# Side-chain recognition between a nanobody and PTS sugar transporter subunit IIBC

The target was PTS sugar transporter subunit IIBC from Eubacteriales.

Target sequence, possibly a single domain: MNNIVVICEDINCGNKLQESAKEFNYNIEFEIQNEDTIINEISEKDIKDASAVLFVINKGIEEVNEIERFIDVEYYEVEPCIALENPKQVISEIIADLN

Starting nanobody, numbered sequentially along the chain: EVQLVESGGGLVQPGGSLRLSCAASGRNLSRNDMAWYRQAPGKGRELVAGIDSKGGTKYADSVKGRFTISRDNAKNTLYLQMNSLRPEDTAVYYCAALAIRKSIPGGFYPSLMDYWGQGTLVTVSS

Structure prediction before any mutation:
Amino acid sequence: MNNIVVICEDINCGNKLQESAKEFNYNIEFEIQNEDTIINEISEKDIKDASAVLFVINKGIEEVNEIERFIDVEYYEVEPCIALENPKQVISEIIADLN
Amino acid sequence: EVQLVESGGGLVQPGGSLRLSCAASGRNLSRNDMAWYRQAPGKGRELVAGIDSKGGTKYADSVKGRFTISRDNAKNTLYLQMNSLRPEDTAVYYCAALAIRKSIPGGFYPSLMDYWGQGTLVTVSS
């Protein structure tokens, strides 16, 4: 299954990436973290089963809530403004790196 | 808009030294993968040295022990110190940076680099 798990701060980033990933036959499941609130929390099982994990955040990854779910998980990071401006480029770069 | 501007190229005799600089603007790249590439006349572009988001470095075999990549995060500037220069180091040198950060270091593929400078010419000749 070609799934990318996304942790973002803004639903717009999640939506843009999800739309862009369809062009590459990848599905995106995304979670939104606002301050201390997690919306659509992604399970540890789905994280472990994903082809890739992408954090779309302005903060350091150590500041992500419930970060224990990502222990020993390979991941990518990008700032939200880059993901909003160039979502297809972000997805294509990840896919190229995976292959 | 992210821009990378190289400087420090020029003519130098064999055995000499040069220090290249790459000033980044529009975005703080202090925790992003950055690299120096070079392209000699009639040849493809090749990796010279890379520095990853965790500060790890990688060098082409042809420059190990002679070139040092470093960065000054306060100035948002990448450097390449080139010592013991040889005629075969003659090339246009390019600064490049990746927009995404990777948890696993390695893989400075030119096709993955999002930002490129204009290049600076280094000529090593008597």

All structures and binding outcomes described here were computed rather than measured.

## Trial 1: R101Y

The CDR3 swap R101Y was predicted to impair binding. Arginine had paired its backbone with the target's strand residue E77 and formed a salt bridge with target E79. Tyrosine lacks the charge for that bridge, but the variant could not be placed reliably, leaving the cause uncertain. The starting sequence remained the working design.

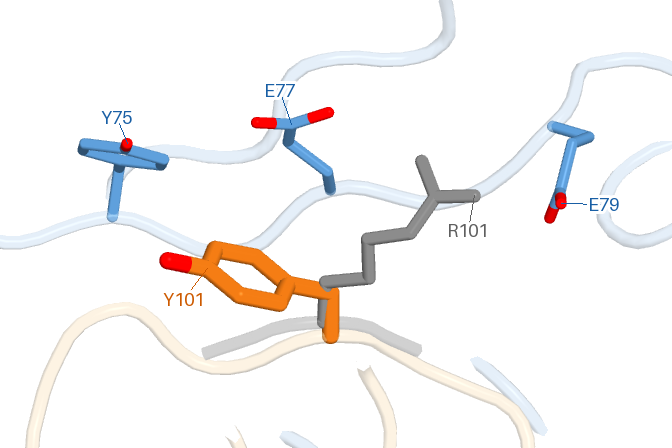
R101Y is shown with the old side chain in gray, the new one in orange, and target Y75, E77 and E79 in blue. In every panel, a dashed line is a polar contact in that particular model; some don't hold up in repeat predictions, and the text doesn't count them.

## Trial 2: L98S/A99K/I104K

With L98S/A99K/I104K in CDR3, the modelled interface improved, and this became the working design. Binder K104 still lay against target E74 and added a salt bridge to it. K99 packed against target I82 and hydrogen-bonded to Q89, where alanine had only grazed the surface, while S98 gave up a marginal contact with target E93. No swap could be credited individually.

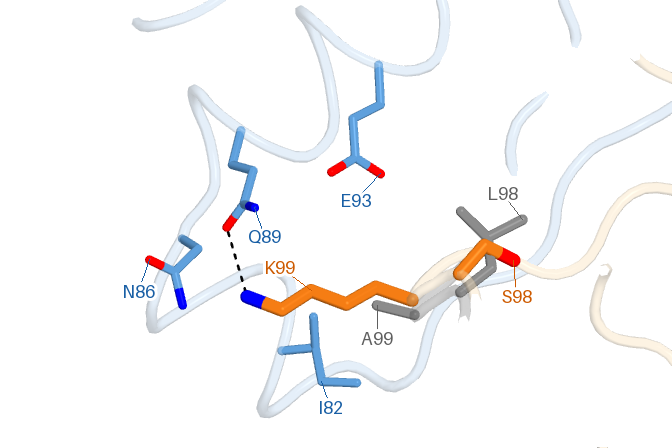
A99K and L98S are shown with target I82, N86, Q89 and E93.

## Trial 3: K99A/G107N

K99A/G107N came out ahead in the prediction and was carried forward. The restored binder A99 rested against target Q89 and hydrogen-bonded through its backbone to E93. N107 formed a hydrogen bond with target D97, which glycine had scarcely reached. Elsewhere, binder R101 recovered its salt bridge to target E79. Either swap, or both, could have produced the gain.

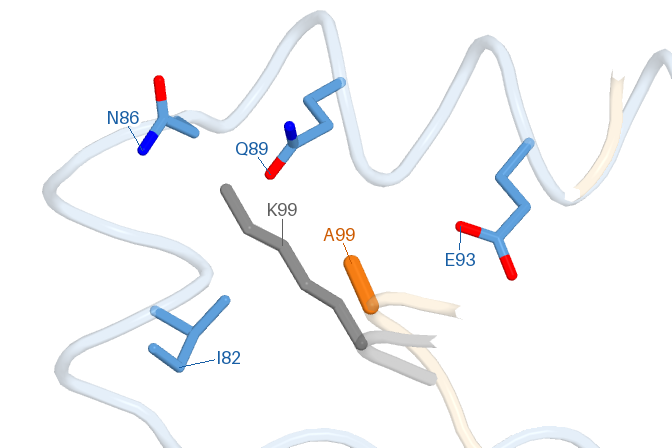
K99A appears alongside target I82, N86, Q89 and E93.

## Trial 4: L112V/Y115N

L112V/Y115N ranked far lower than the working design. The shorter binder V112 still met target A96 and D97, but N115 lost tyrosine's light contacts with target I82 and Q89. Binder I100 also lost its packing against target V90. These modest changes did not readily explain so large a drop.

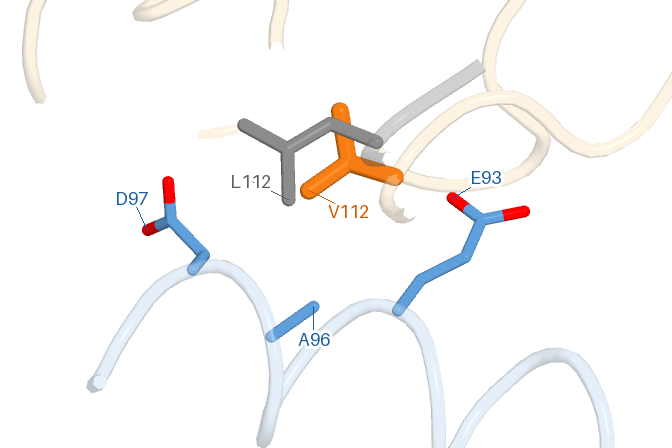
L112V is drawn with target E93, A96 and D97.

## Trial 5: S98D/I100F/R101Y

After S98D/I100F/R101Y, the modelled interface deteriorated sharply. Binder D98 brought a negative charge close to target E93, and Y101 kept the backbone pairing with target E77 but lost the E79 salt bridge. F100 touched the same target residues as isoleucine. A poorer charge match with this acidic surface was a plausible cause, although phenylalanine's bulk could also have mattered.

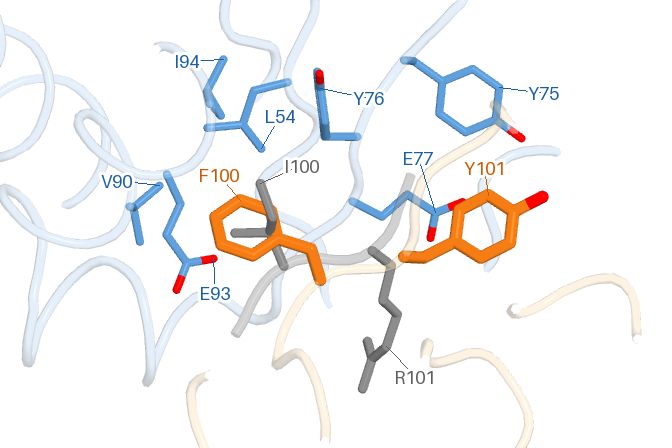
I100F and R101Y are shown with target residues including Y75, Y76, E77, V90 and I94.

## Trial 6: Y115F

Y115F alone was predicted to bind far worse. Removing the hydroxyl ended a faint contact with target Q89 and left another with I82, while binder R101 and L112 actually gained contacts. The interface thus offered little explanation. Together with trial 4, the result suggested that this tyrosine might support the shape of the binder's loop.

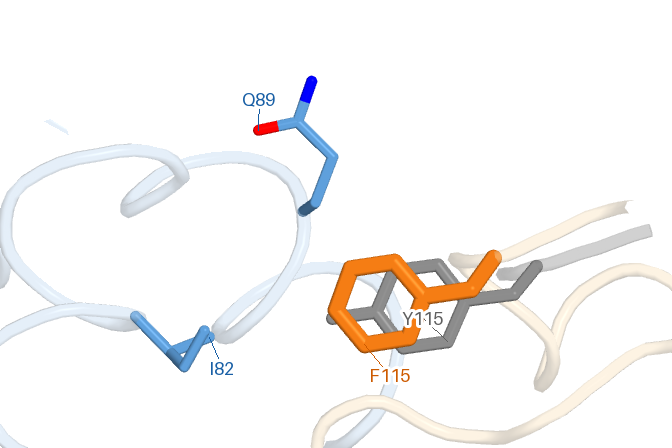
Y115F appears with target I82 and Q89.

## Trial 7: R101N/S103N/L112Y

R101N/S103N/L112Y came out far behind in the prediction. Both asparagines preserved the backbone pairing with target E77 and Y75, and binder N103 added a hydrogen bond to the backbone of target V73. However, N101 lost the salt bridge to target E79, and Y112 lost contact with target A96. The new polar contacts apparently did not compensate.

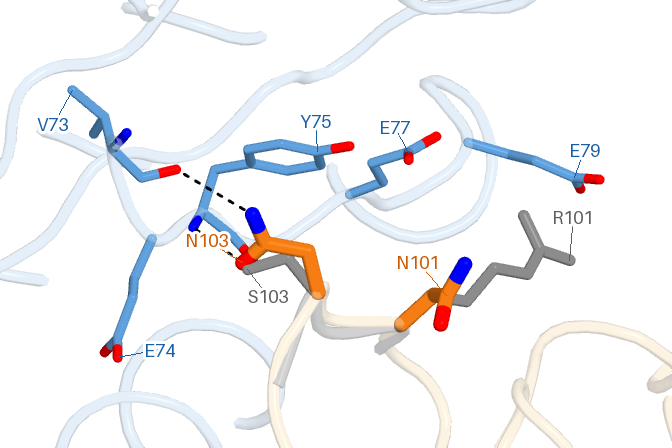
S103N and R101N are drawn with target V73, E74, Y75, E77 and E79.

## Trial 8: K102R/D114N

K102R/D114N left the ranking essentially unchanged and was not adopted. Binder R102 reproduced lysine's packing against target Y76 and D97 and its salt bridge with D97. N114 replaced a like-charge encounter with target E93 by a hydrogen bond. That looked favorable chemically, but the pairing left open whether the swaps were each neutral or offset one another.

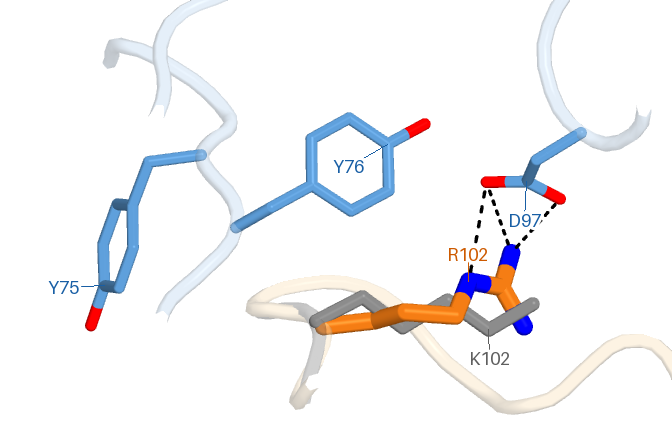
K102R is shown with target Y75, Y76 and D97.

## Trial 9: R27Y/I100N/L112Y

The combination R27Y/I100N/L112Y ranked lower. In CDR1, Y27 touched target E79 but could not maintain arginine's salt bridge. Binder I100 had spanned target Y76, V78, V90, E93 and I94, a largely nonpolar patch between strand and helix; asparagine added hydrogen bonds but lost V78 and I94. Y112 again lost target A96. Any of these losses might have contributed.

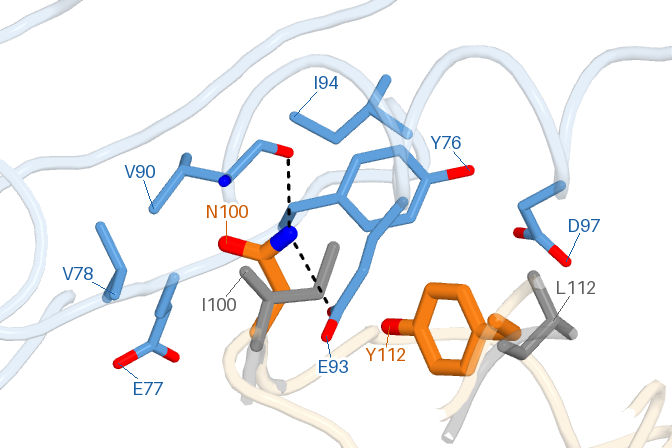
I100N and L112Y appear with target residues including Y76, V78, V90, E93, I94 and D97.

## Trial 10: S98D/S103R/Y115F

Predicted binding was far worse with S98D/S103R/Y115F. Binder S103 had lain against target Y75 and hydrogen-bonded to its backbone, but no dependable arrangement emerged for the variant, so its contacts were unknown. Because Y115F had been very damaging alone, the result said little about the other swaps.

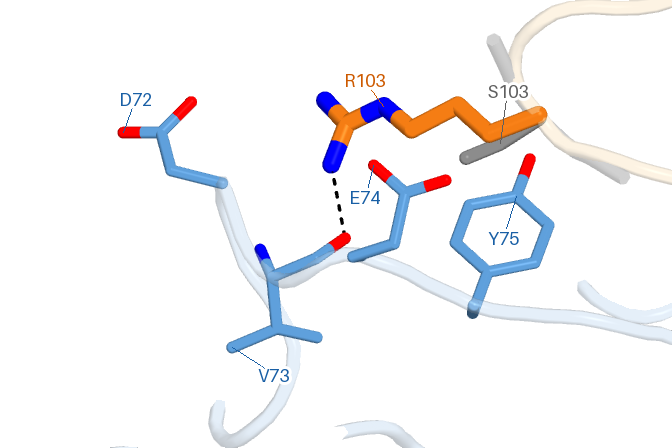
S103R is drawn with target D72, V73, E74 and Y75.

## Trial 11: I100S/R101E/L112D

I100S/R101E/L112D was predicted to impair binding severely, and the binder's position became uncertain. Judging from the working design, serine would have removed most of the hydrophobic packing of binder I100. Binder E101 would have faced target E77 and E79, and D112 target D97, making charge repulsion a likely contributor.

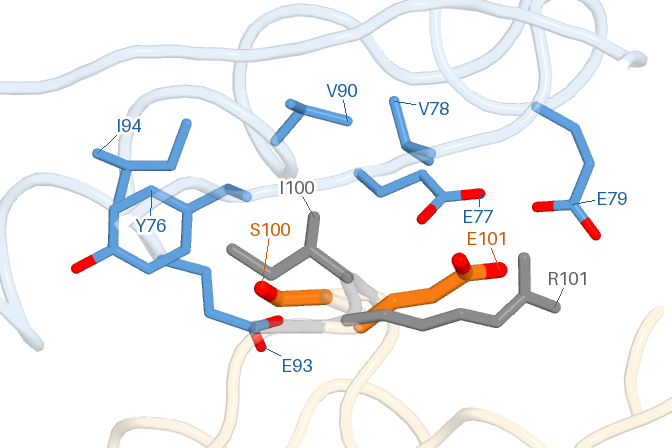
I100S and R101E, laid onto the working design's pose, are shown with target residues including Y76, E77, E79, V90 and I94.

## Trial 12: S111Y

The single swap S111Y ranked far lower. Neither serine nor tyrosine made a lasting contact with the target, yet other contacts shifted: binder I100 lost target I94, and binder R101 lost its bridge to target E79. The larger side chain may have acted indirectly by reshaping CDR3.

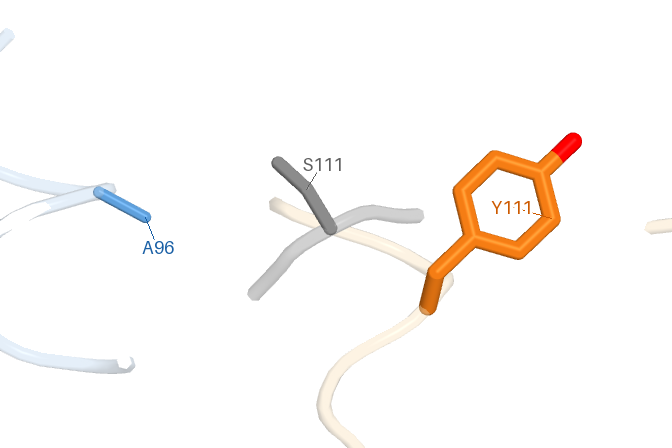
S111Y appears with target A96.

## Trial 13: R27F/R101N

With R27F/R101N, the modelled interface deteriorated greatly. Binder F27 retained packing against target I82, and N101 retained the backbone pairing with target E77, but both salt bridges to target E79 vanished. This suggested that positive charge near E79 mattered, without separating the roles of the two arginines.

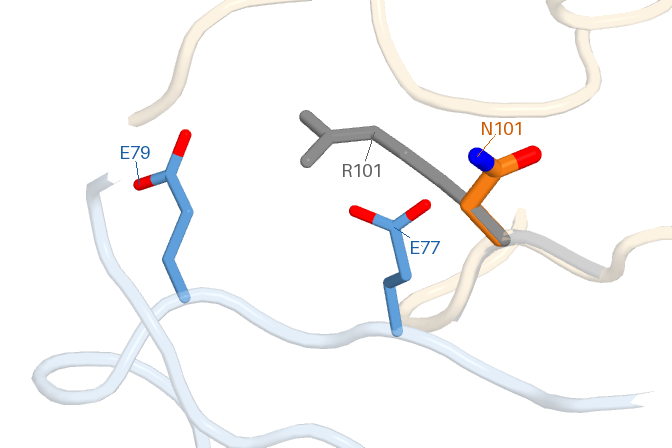
R101N is shown with target E77 and E79.

## Trial 14: A99N/D114M

A99N/D114M came out behind in the prediction. Binder N99 packed against and hydrogen-bonded to target E93, but gave up alanine's contact with target Q89. M114 stayed against Q89 and removed the negative charge near E93. Relieving that repulsion was evidently insufficient in this combination.

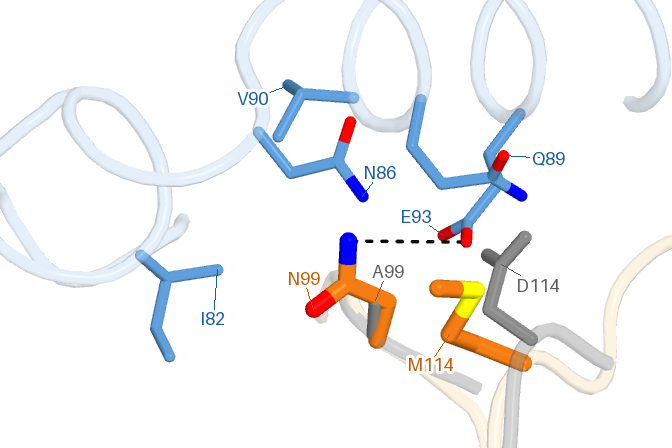
A99N and D114M are drawn with target I82, N86, Q89, V90 and E93.

## Trial 15: S98K/S103W

S98K/S103W was predicted to bind much worse. The original serines had brushed target E93 and hydrogen-bonded to target Y75, respectively, whereas the variant gave no trustworthy complex. Tryptophan may have crowded the close backbone pairing at Y75, but an effect of the lysine could not be excluded.

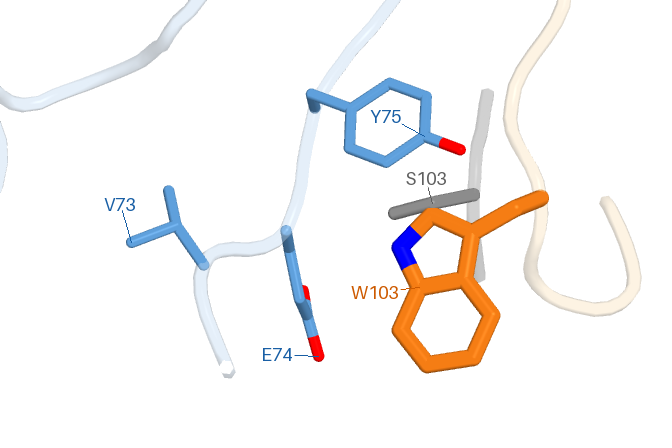
S103W appears with target V73, E74 and Y75.

## Trial 16: I100T/K104I

The pair I100T/K104I ranked lower. Binder T100 hydrogen-bonded to target E93 but no longer reached Y76, V78 or I94. I104 kept the contact with target E74 and lost the salt bridge that lysine made to target D97 in the working design. As in trial 9, polar bonds seemed a poor substitute for broad packing at position 100, though neither trial isolated that swap.

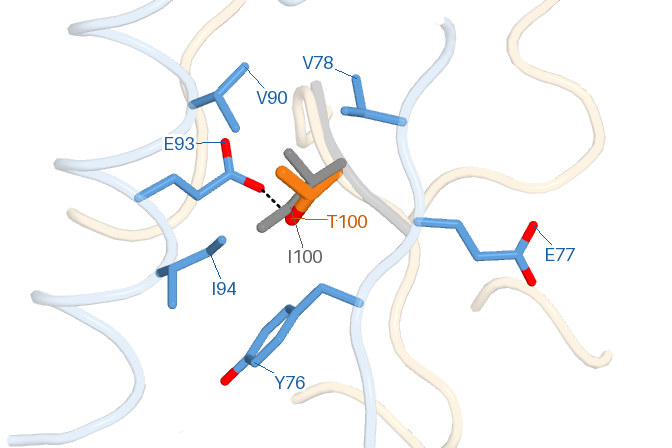
I100T is shown with target Y76, E77, V78, V90, E93 and I94.

## Trial 17: S111W

S111W fell far behind in the prediction. Like serine, tryptophan had no persistent target contact, and the only loss was the packing of binder D114 against target Q89. That hardly explained the drop, but the parallel with S111Y suggested that the loop accommodated aromatic bulk poorly here.

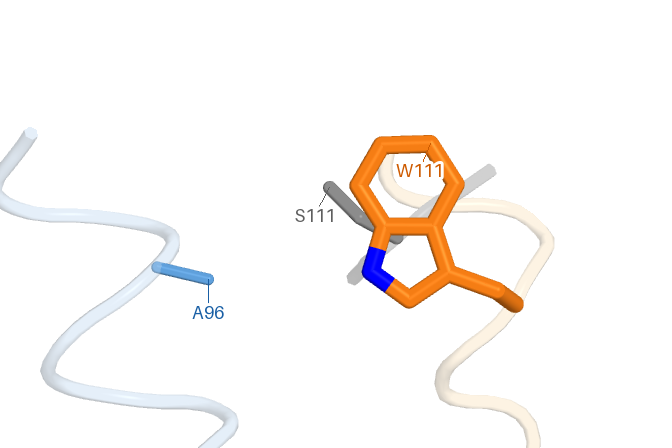
S111W is drawn with target A96.

## Trial 18: D114S

D114S was predicted to improve binding and was kept. Serine preserved the contact with target Q89 and hydrogen-bonded to target E93, where aspartate had presented a like charge. The backbone of binder I100 also bonded to E93, and R101 added a salt bridge to target E77. A small, neutral donor appeared to suit this site; asparagine and methionine had also removed the charge, without a gain, but were larger and came with other swaps.

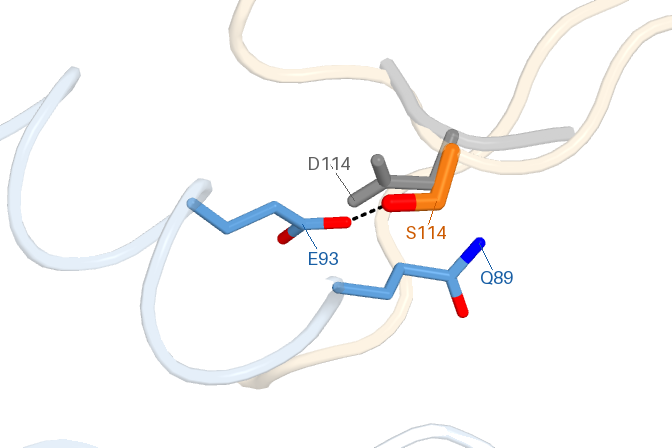
D114S appears with target Q89 and E93.

## The resulting design

The best design carried L98S/I104K/G107N/D114S. It ranked far higher than the start, and its interface was predicted with confidence.

Final sequence: EVQLVESGGGLVQPGGSLRLSCAASGRNLSRNDMAWYRQAPGKGRELVAGIDSKGGTKYADSVKGRFTISRDNAKNTLYLQMNSLRPEDTAVYYCAASAIRKSKPGNFYPSLMSYWGQGTLVTVSS

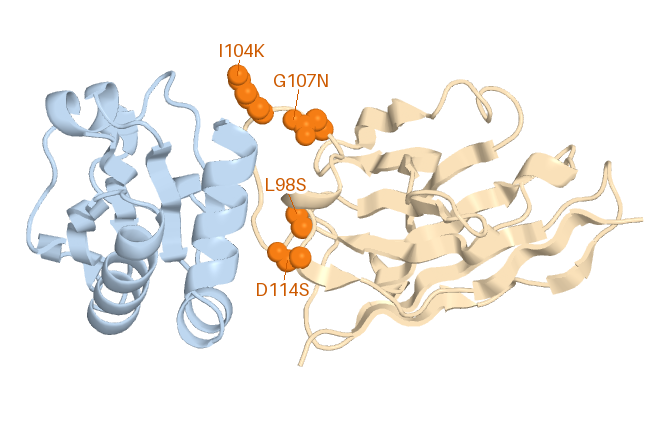
The whole final complex shows the target in pale blue, the binder in pale orange, and side chains that differ from the start as orange spheres.

## What the target wanted from a binder

The predictions favored a hydrophobic anchor beside a stretch of paired backbone. Binder I100 covered the patch around target Y76, V78, V90 and I94, while R101 and the compact S103 paired with the backbone of target E77 and Y75. Binder A99 and L112 added nonpolar packing along the target's helix.

Around this core, they favored positive or neutral polar side chains opposite acidic ones. Binder R27, R31 and R101 formed salt bridges in the target's E77/E79 region, and K102 bridged to target D97. Binder K104 lay against target E74, although its salt bridges varied between models. Serine at binder position 114, facing target E93, was the only gain isolated by a single swap; S98, K104 and N107 arrived in combinations.

Combinations that removed the arginines near target E79, made binder position 100 polar, or added acidic residues ranked lower, as did all those replacing binder S103 or L112. The predictions also favored keeping binder Y115 and avoiding large aromatics at position 111, even though neither position made much direct contact with the target.